# Tuning a minibinder against a RelE/StbE toxin

The target is a RelE/StbE family addiction module toxin from Pseudomonadota. Its site is mostly helical, mixing hydrophobic side chains with acidic ones.

Target sequence: MTPVWTPRALEDIAEVISYLAAENLQAADDLLARSLDLVEGTLVSQPNVGRPGRVEGTREAVVSPSYILVYRVTAHQIEILAFRHTSRLWPDQF

Starting 73-residue minibinder: QEERIFTFAFRINGYSITLEYRPKKSGNMPEAEELFKELQEAFKKLQEGGDPDDIAEFLYALREFLEFLRKFQ

Computed backbone of the complex, before any changes:
């Protein structure tokens, strides 16, 4: 299984990391490290560990109490679709 | 008192993303500068290509930079 980041997911996580780093470098580092470990480790070995997502065809894995990673499993890829705060409104599709 | 701010501005699909870091005066600034340069180069590749490999390279470069700064802040 090969993880593939989408531009939307990049924009999401980069915005959050930039916001956190301005106030708490450790929090930013921890969140990024957790996210990359989830993607490259857990999801590669257990693609179905996330719950079925709110958007049809997606799954959701918890990165931290505040952040969820939205992804899709295809035959040979894990597409990282979005990185969302748990309280944000969700789009109709990705 | 006096703080030196190490500011990065990234532009992705119309977004501007800013990282601010306040390095110690006597810290490991040459290594931080090298990691920052690598991060800027990865971001430039991302802006020029934007494929999934460029995104991953950028995120790993960002992790290395933040991890270094955290340990030596």
């Amino acid at each position: 299984m090969t993880p593939v980041w989408t531009p939307r997911a990049l924009e999401d996580i980069a915005e959050v990391i930039s916001y956190l780093a301005a106030e708490n470098l450790q929090a930013a580092d921890d969140l990024l490290a957790r996210s990359l470990d989830l993607v490259e480790g857990t999801l590669v070995s257990q693609p179905n560990v996330g719950r079925p997502g709110r958007v049809e065809g997606t799954r959701e894995a918890v990165v931290s109490p505040s952040y969820i990673l939205v992804y899709r499993v295809t035959a040979h890829q894990i597409e990282i679709l979005a990185f969302r705060h748990t309280s944000r409104l969700w789009p109709d599709q990705f | 008192q006096e703080e030196r701010i190490f500011t990065f501005a990234f532009r992705i699909n119309g977004y501007s993303i800013t990282l601010e870091y306040r390095p110690k005066k006597s810290g490991n600034m040459p290594e931080a500068e090298e990691l920052f340069k690598e991060l800027q180069e990865a971001f430039k590749k991302l802006q020029e290509g934007g494929d999934p490999d460029d995104i991953a390279e950028f995120l790993y470069a960002l992790r290395e930079f933040l991890e270094f700064l955290r340990k030596f802040q």

All structures and binding effects here are computed predictions, so experiments might disagree. Each design mutates the parent, meaning the best binder so far. Residues belong to the binder unless marked as the target's.

## The start of helix 2

I55 rests against target W5, T6, P7 and L10, and L59 against target W5, L10 and L36. How would you rate I55V+L59F for binding?

Prediction: Very harmful, most likely. F59 adds target I13 and L32, but V55 keeps only target W5, and P52 and F58 lose contacts. The ring may displace the helix, though either mutation could be responsible.

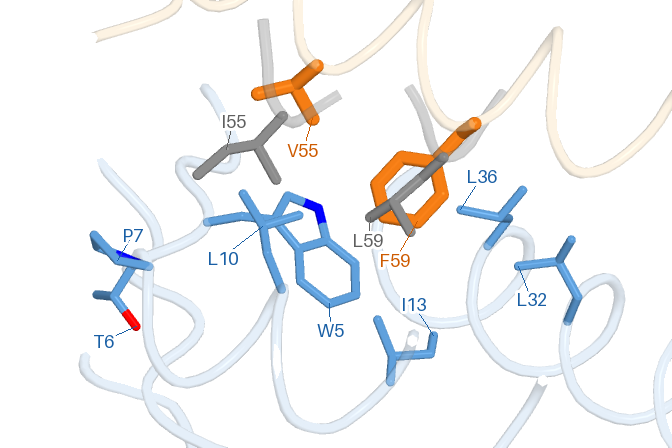
I55V+L59F with target W5, L10, I13 and L36; old side chains are gray, new ones orange and target residues blue. In every panel, a dashed line is a polar contact in that particular model; only those that persist from model to model count as bonds in the text.

Should you expect I55E, on the same patch around target P7, to leave binding intact or change it?

Prediction: Change it, for the worse. E55 keeps target W5 and L10 but loses target T6 and P7. A carboxylate probably suits this largely nonpolar patch poorly.

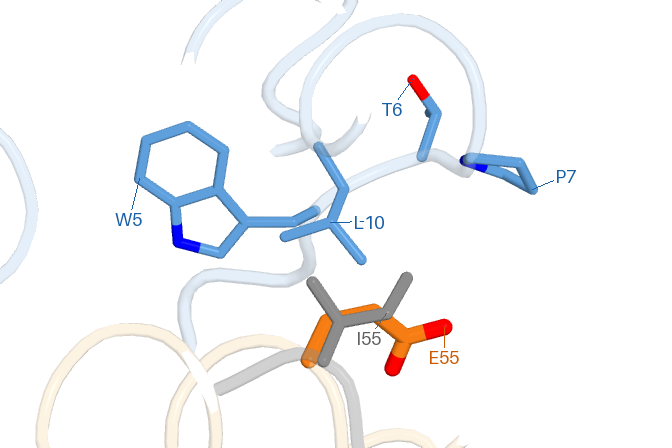
I55E with target W5, T6, P7 and L10.

## Strand 2 and the binder's helices

Y15 lies against target E11, while L69 only grazes target L25. Is Y15K+L69I favourable or unfavourable for binding?

Prediction: Favourable, and this design becomes the parent. K15 keeps target E11 and forms a salt bridge with target E15, while I69 settles against target L25. Both charge pairing and closer packing plausibly help.

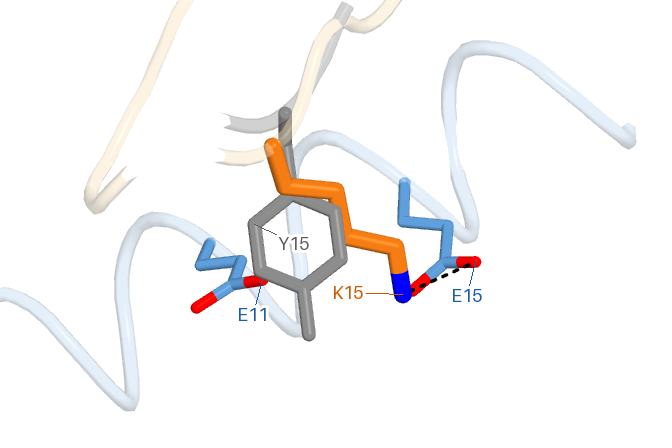
Y15K with target E11 and E15.

L19 brushes target S18 and A21, and L46 contacts target L10. How is binding affected by L19N+L46I?

Prediction: It isn't, really, so the parent stays. N19 meets target S18 and I46 retains target L10, suggesting that little packing is sacrificed. R63 loses its salt bridge to target D37 without evident cost.

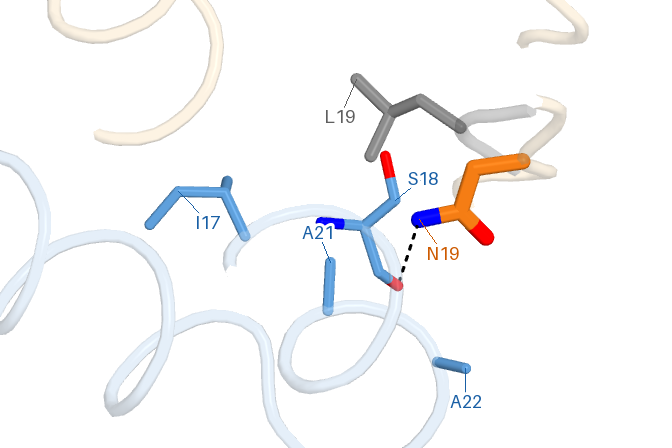
L19N with target I17, S18, A21 and A22.

## Along helix 2

L59 sits among target W5, L10 and L36. R70 lies along target L25 and Q26 and forms a salt bridge with target D29. How would you rate L59H+R70Q?

Prediction: Very harmful, most likely. The binder cannot be placed reliably, so its new contacts are unknown. A polar ring in a hydrophobic patch and a missing positive charge are both plausible causes.

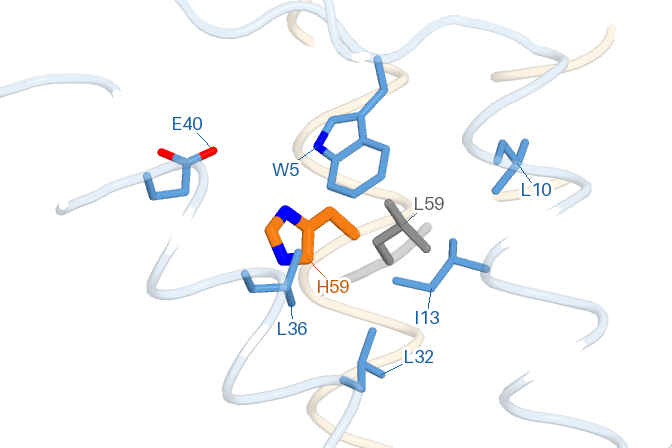
L59H overlaid on the parent's pose, with target W5, L10, I13 and L36.

Should you expect R70E, which reverses the charge facing target D29, to leave binding intact or change it?

Prediction: Change it, much for the worse. E70 still touches target L25 and Q26, but its carboxylate sits near that of target D29, probably replacing attraction with repulsion.

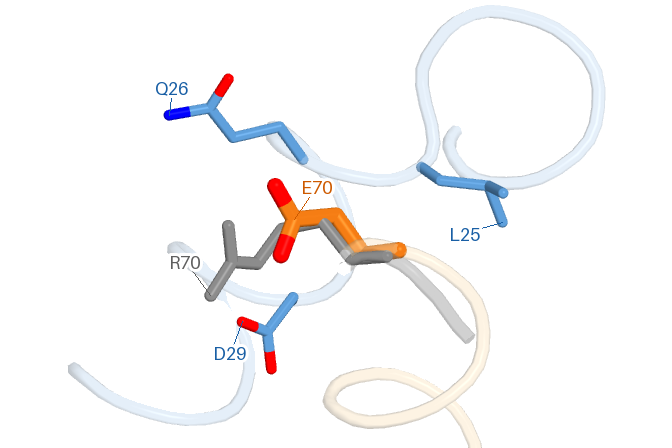
R70E with target L25, Q26 and D29.

The binder's I17, on strand 2, contacts target A14 and E15, while L62 meets target L32. Is I17F+L62D favourable or unfavourable?

Prediction: Strongly unfavourable, with no dependable bound arrangement. Burying aspartate against leucine is probably costly, and F17 might crowd the target helix, but their effects cannot be separated.

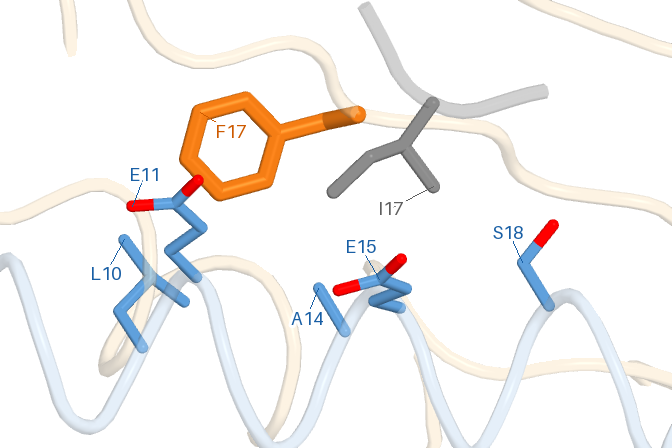
I17F overlaid on the parent's pose, with target E11, A14, E15 and S18.

R63 stretches across target L32, A33 and L36 to pair with target D37. How is binding affected by R63K?

Prediction: Very negatively. K63 keeps the nonpolar contacts but loses the salt bridge, while L59 leaves target L36 and L66 leaves target A28. L19N+L46I loses that bridge harmlessly, so it cannot be the whole explanation. Arginine's reach and shape may support the surrounding packing.

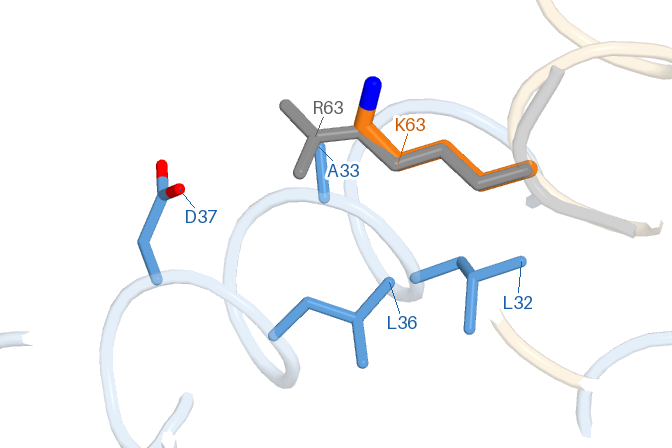
R63K with target L32, A33, L36 and D37.

## Around target L25

Y21 leans on target L25. How would you rate Y21Q?

Prediction: Neutral, most likely, and the parent stays. Q21 keeps that contact and hydrogen-bonds to the backbone of target A21, while T18 loses a backbone hydrogen bond to target S18. Gains and losses may cancel.

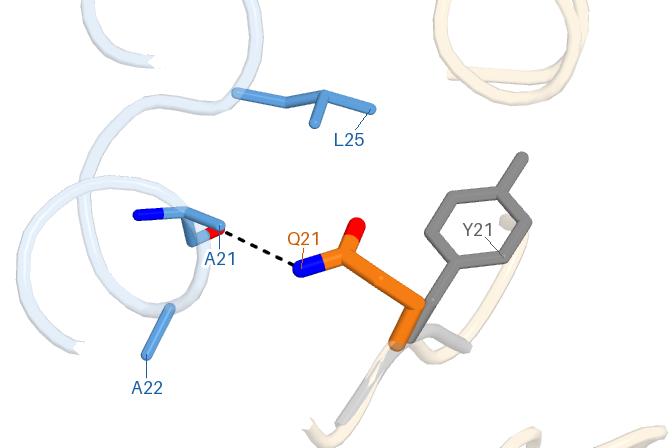
Y21Q with target A21, A22 and L25.

K15 forms a salt bridge with target E15, as R70 does with target D29. Should you expect K15L+R70I to leave binding intact or change it?

Prediction: Change it, for the worse. Both new side chains touch the same target residues as before, but neither can pair with an acid. Contact alone seems a poor substitute for complementary charge.

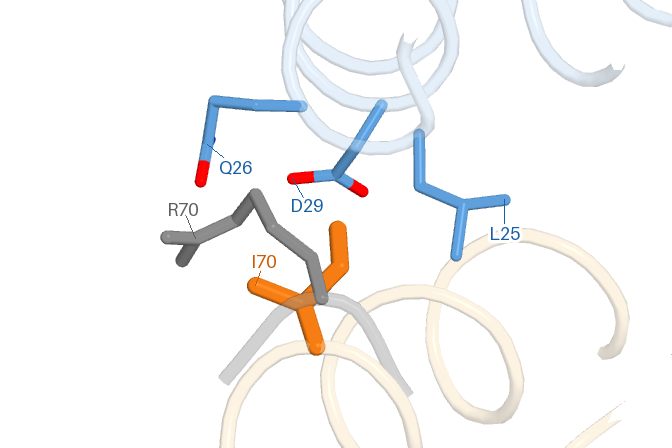
R70I with target L25, Q26 and D29.

Q73 rests on target L25, near the pairing of R70 with target D29. Is R70G+Q73E favourable or unfavourable?

Prediction: Unfavourable. G70 scarcely reaches target L25 and Q26, and E73 only skims target L25. Losing both packing and the salt bridge probably loosens this end of the binder, and glycine may also destabilise the helix.

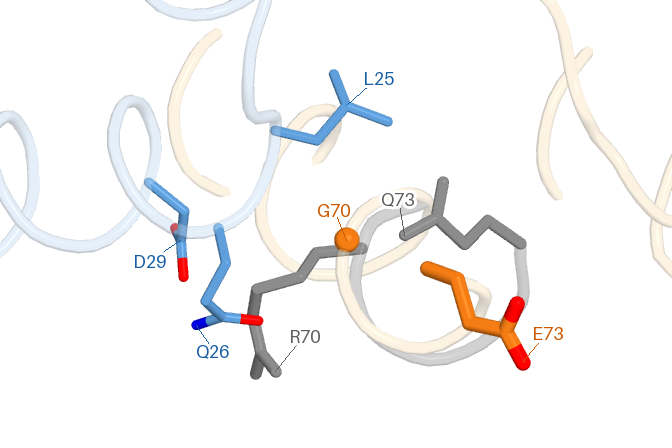
R70G+Q73E with target L25, Q26 and D29.

The parent still has Y21 against target L25. How is binding affected by Y21F?

Prediction: Positively, making this design the parent. F21 contacts both target A21 and L25. Without the hydroxyl, the ring may fit this nonpolar spot better than tyrosine or glutamine does. Contacts also shift elsewhere, with R63 switching from target D37 to target D29.

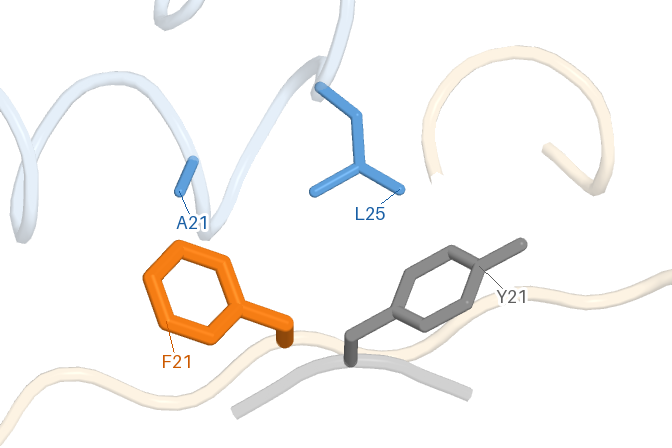
Y21F with target A21 and L25.

## Helix 2 and the neighbouring strand

L62 touches target L32, while R63 covers target L32, A33 and L36 and pairs with target D29. How would you rate L62F+R63K?

Prediction: Very harmful, most likely. No trustworthy complex emerges. R63K alone is very damaging in the previous parent and could account for this, leaving the effect of F62 unknown.

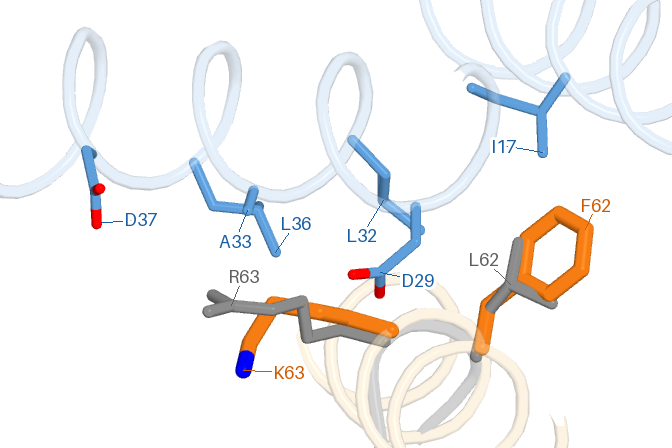
L62F+R63K overlaid on the parent's pose, with target D29, L32, L36 and D37.

L59 now contacts target W5 and L10. R70 hydrogen-bonds to target Q26 besides pairing with target D29. Should you expect L59V+R70Q to leave binding intact or change it?

Prediction: Change it, much for the worse. V59 trades target L10 for target L36, and Q70 makes neither polar interaction. Valine's shorter reach and weaker helix preference may compound the lost charge.

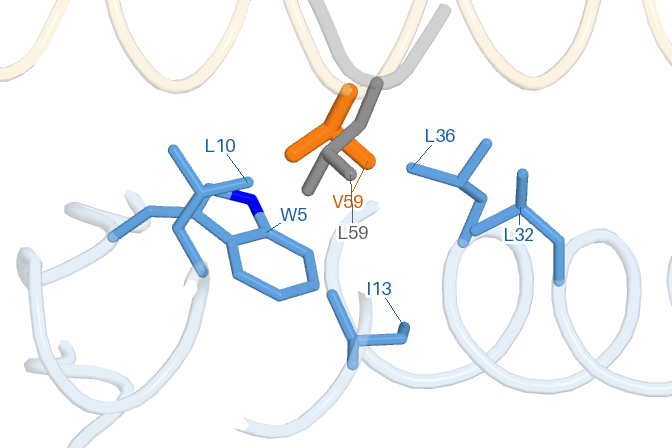
L59V with target W5, L10, I13, L32 and L36.

L19 touches target S18, and Y60 lies against target L36 and E40. Is L19F+Y60R favourable or unfavourable?

Prediction: Favourable, and both mutations are carried forward. F19 spreads over target A14, I17 and S18, R60 forms a salt bridge with target E40, and R63 returns to target D37. Broader packing and the added charge pair may each contribute.

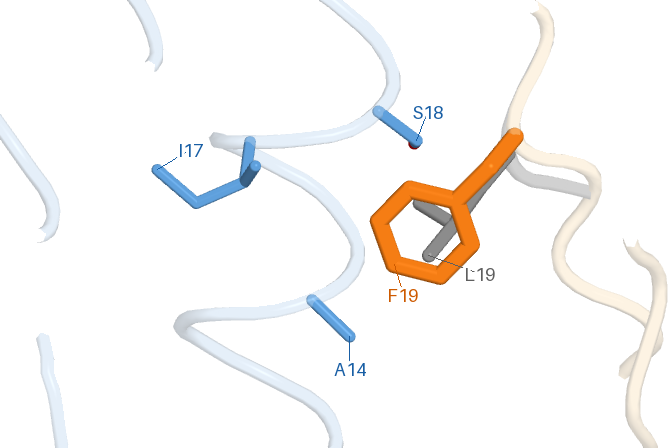
L19F with target A14, I17 and S18.

R70 still touches target L25, hydrogen-bonds to target Q26 and pairs with target D29. How is binding affected by R70N?

Prediction: Negatively. N70 keeps those neighbours and hydrogen-bonds to both target Q26 and D29. A short, neutral amide apparently cannot replace arginine's salt bridge.

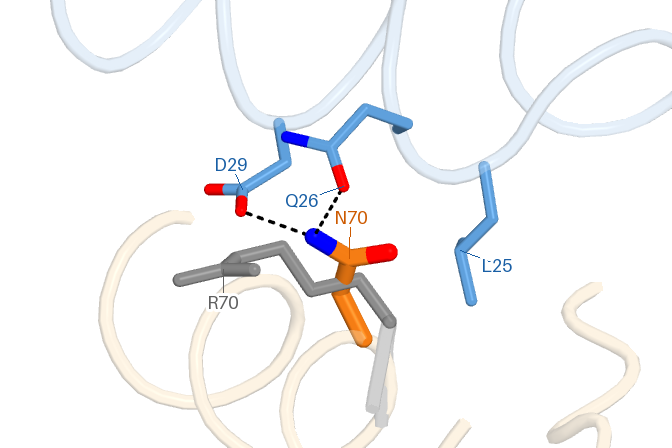
R70N with target L25, Q26 and D29.

## The whole interface

The best design is Y15K+L19F+Y21F+Y60R+L69I. It is predicted to bind far better than the start, with a confidently modelled interface.

Final sequence: QEERIFTFAFRINGKSITFEFRPKKSGNMPEAEELFKELQEAFKKLQEGGDPDDIAEFLRALREFLEFIRKFQ

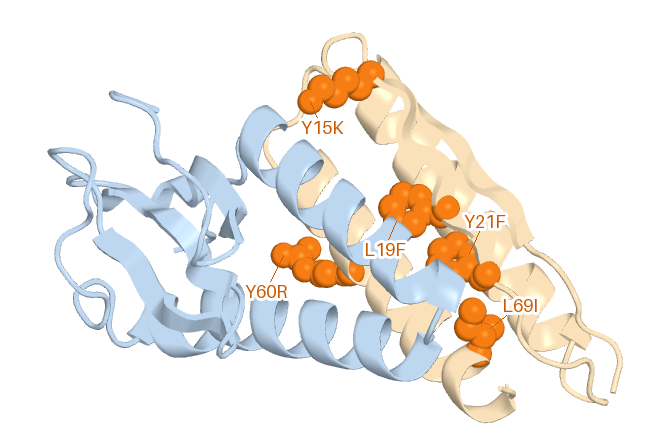
The final complex, with the target pale blue, the binder pale orange and side chains that differ from the start as orange spheres.

The predictions favour a hydrophobic centre. On helix 2, I55, L59 and L62 cover the surface around target W5, L10, L32 and L36, and I69 reaches target L25. On strand 2, they favour phenylalanine at 19 and 21, although only F21 is tested alone.

Around that centre, they favour positive side chains facing the target's acids: K15 at target E11 and E15, R60 at target E40, R63 at target D37 and R70 at target D29. The evidence is clearest for arginine at 70 and at 63, where even lysine falls far short.

They argue against acids at 55 or 70 and against neutral replacements for R70. Every design that replaces L59 or L62 also fares far worse, always alongside another mutation, so keeping both leucines is the cautious choice.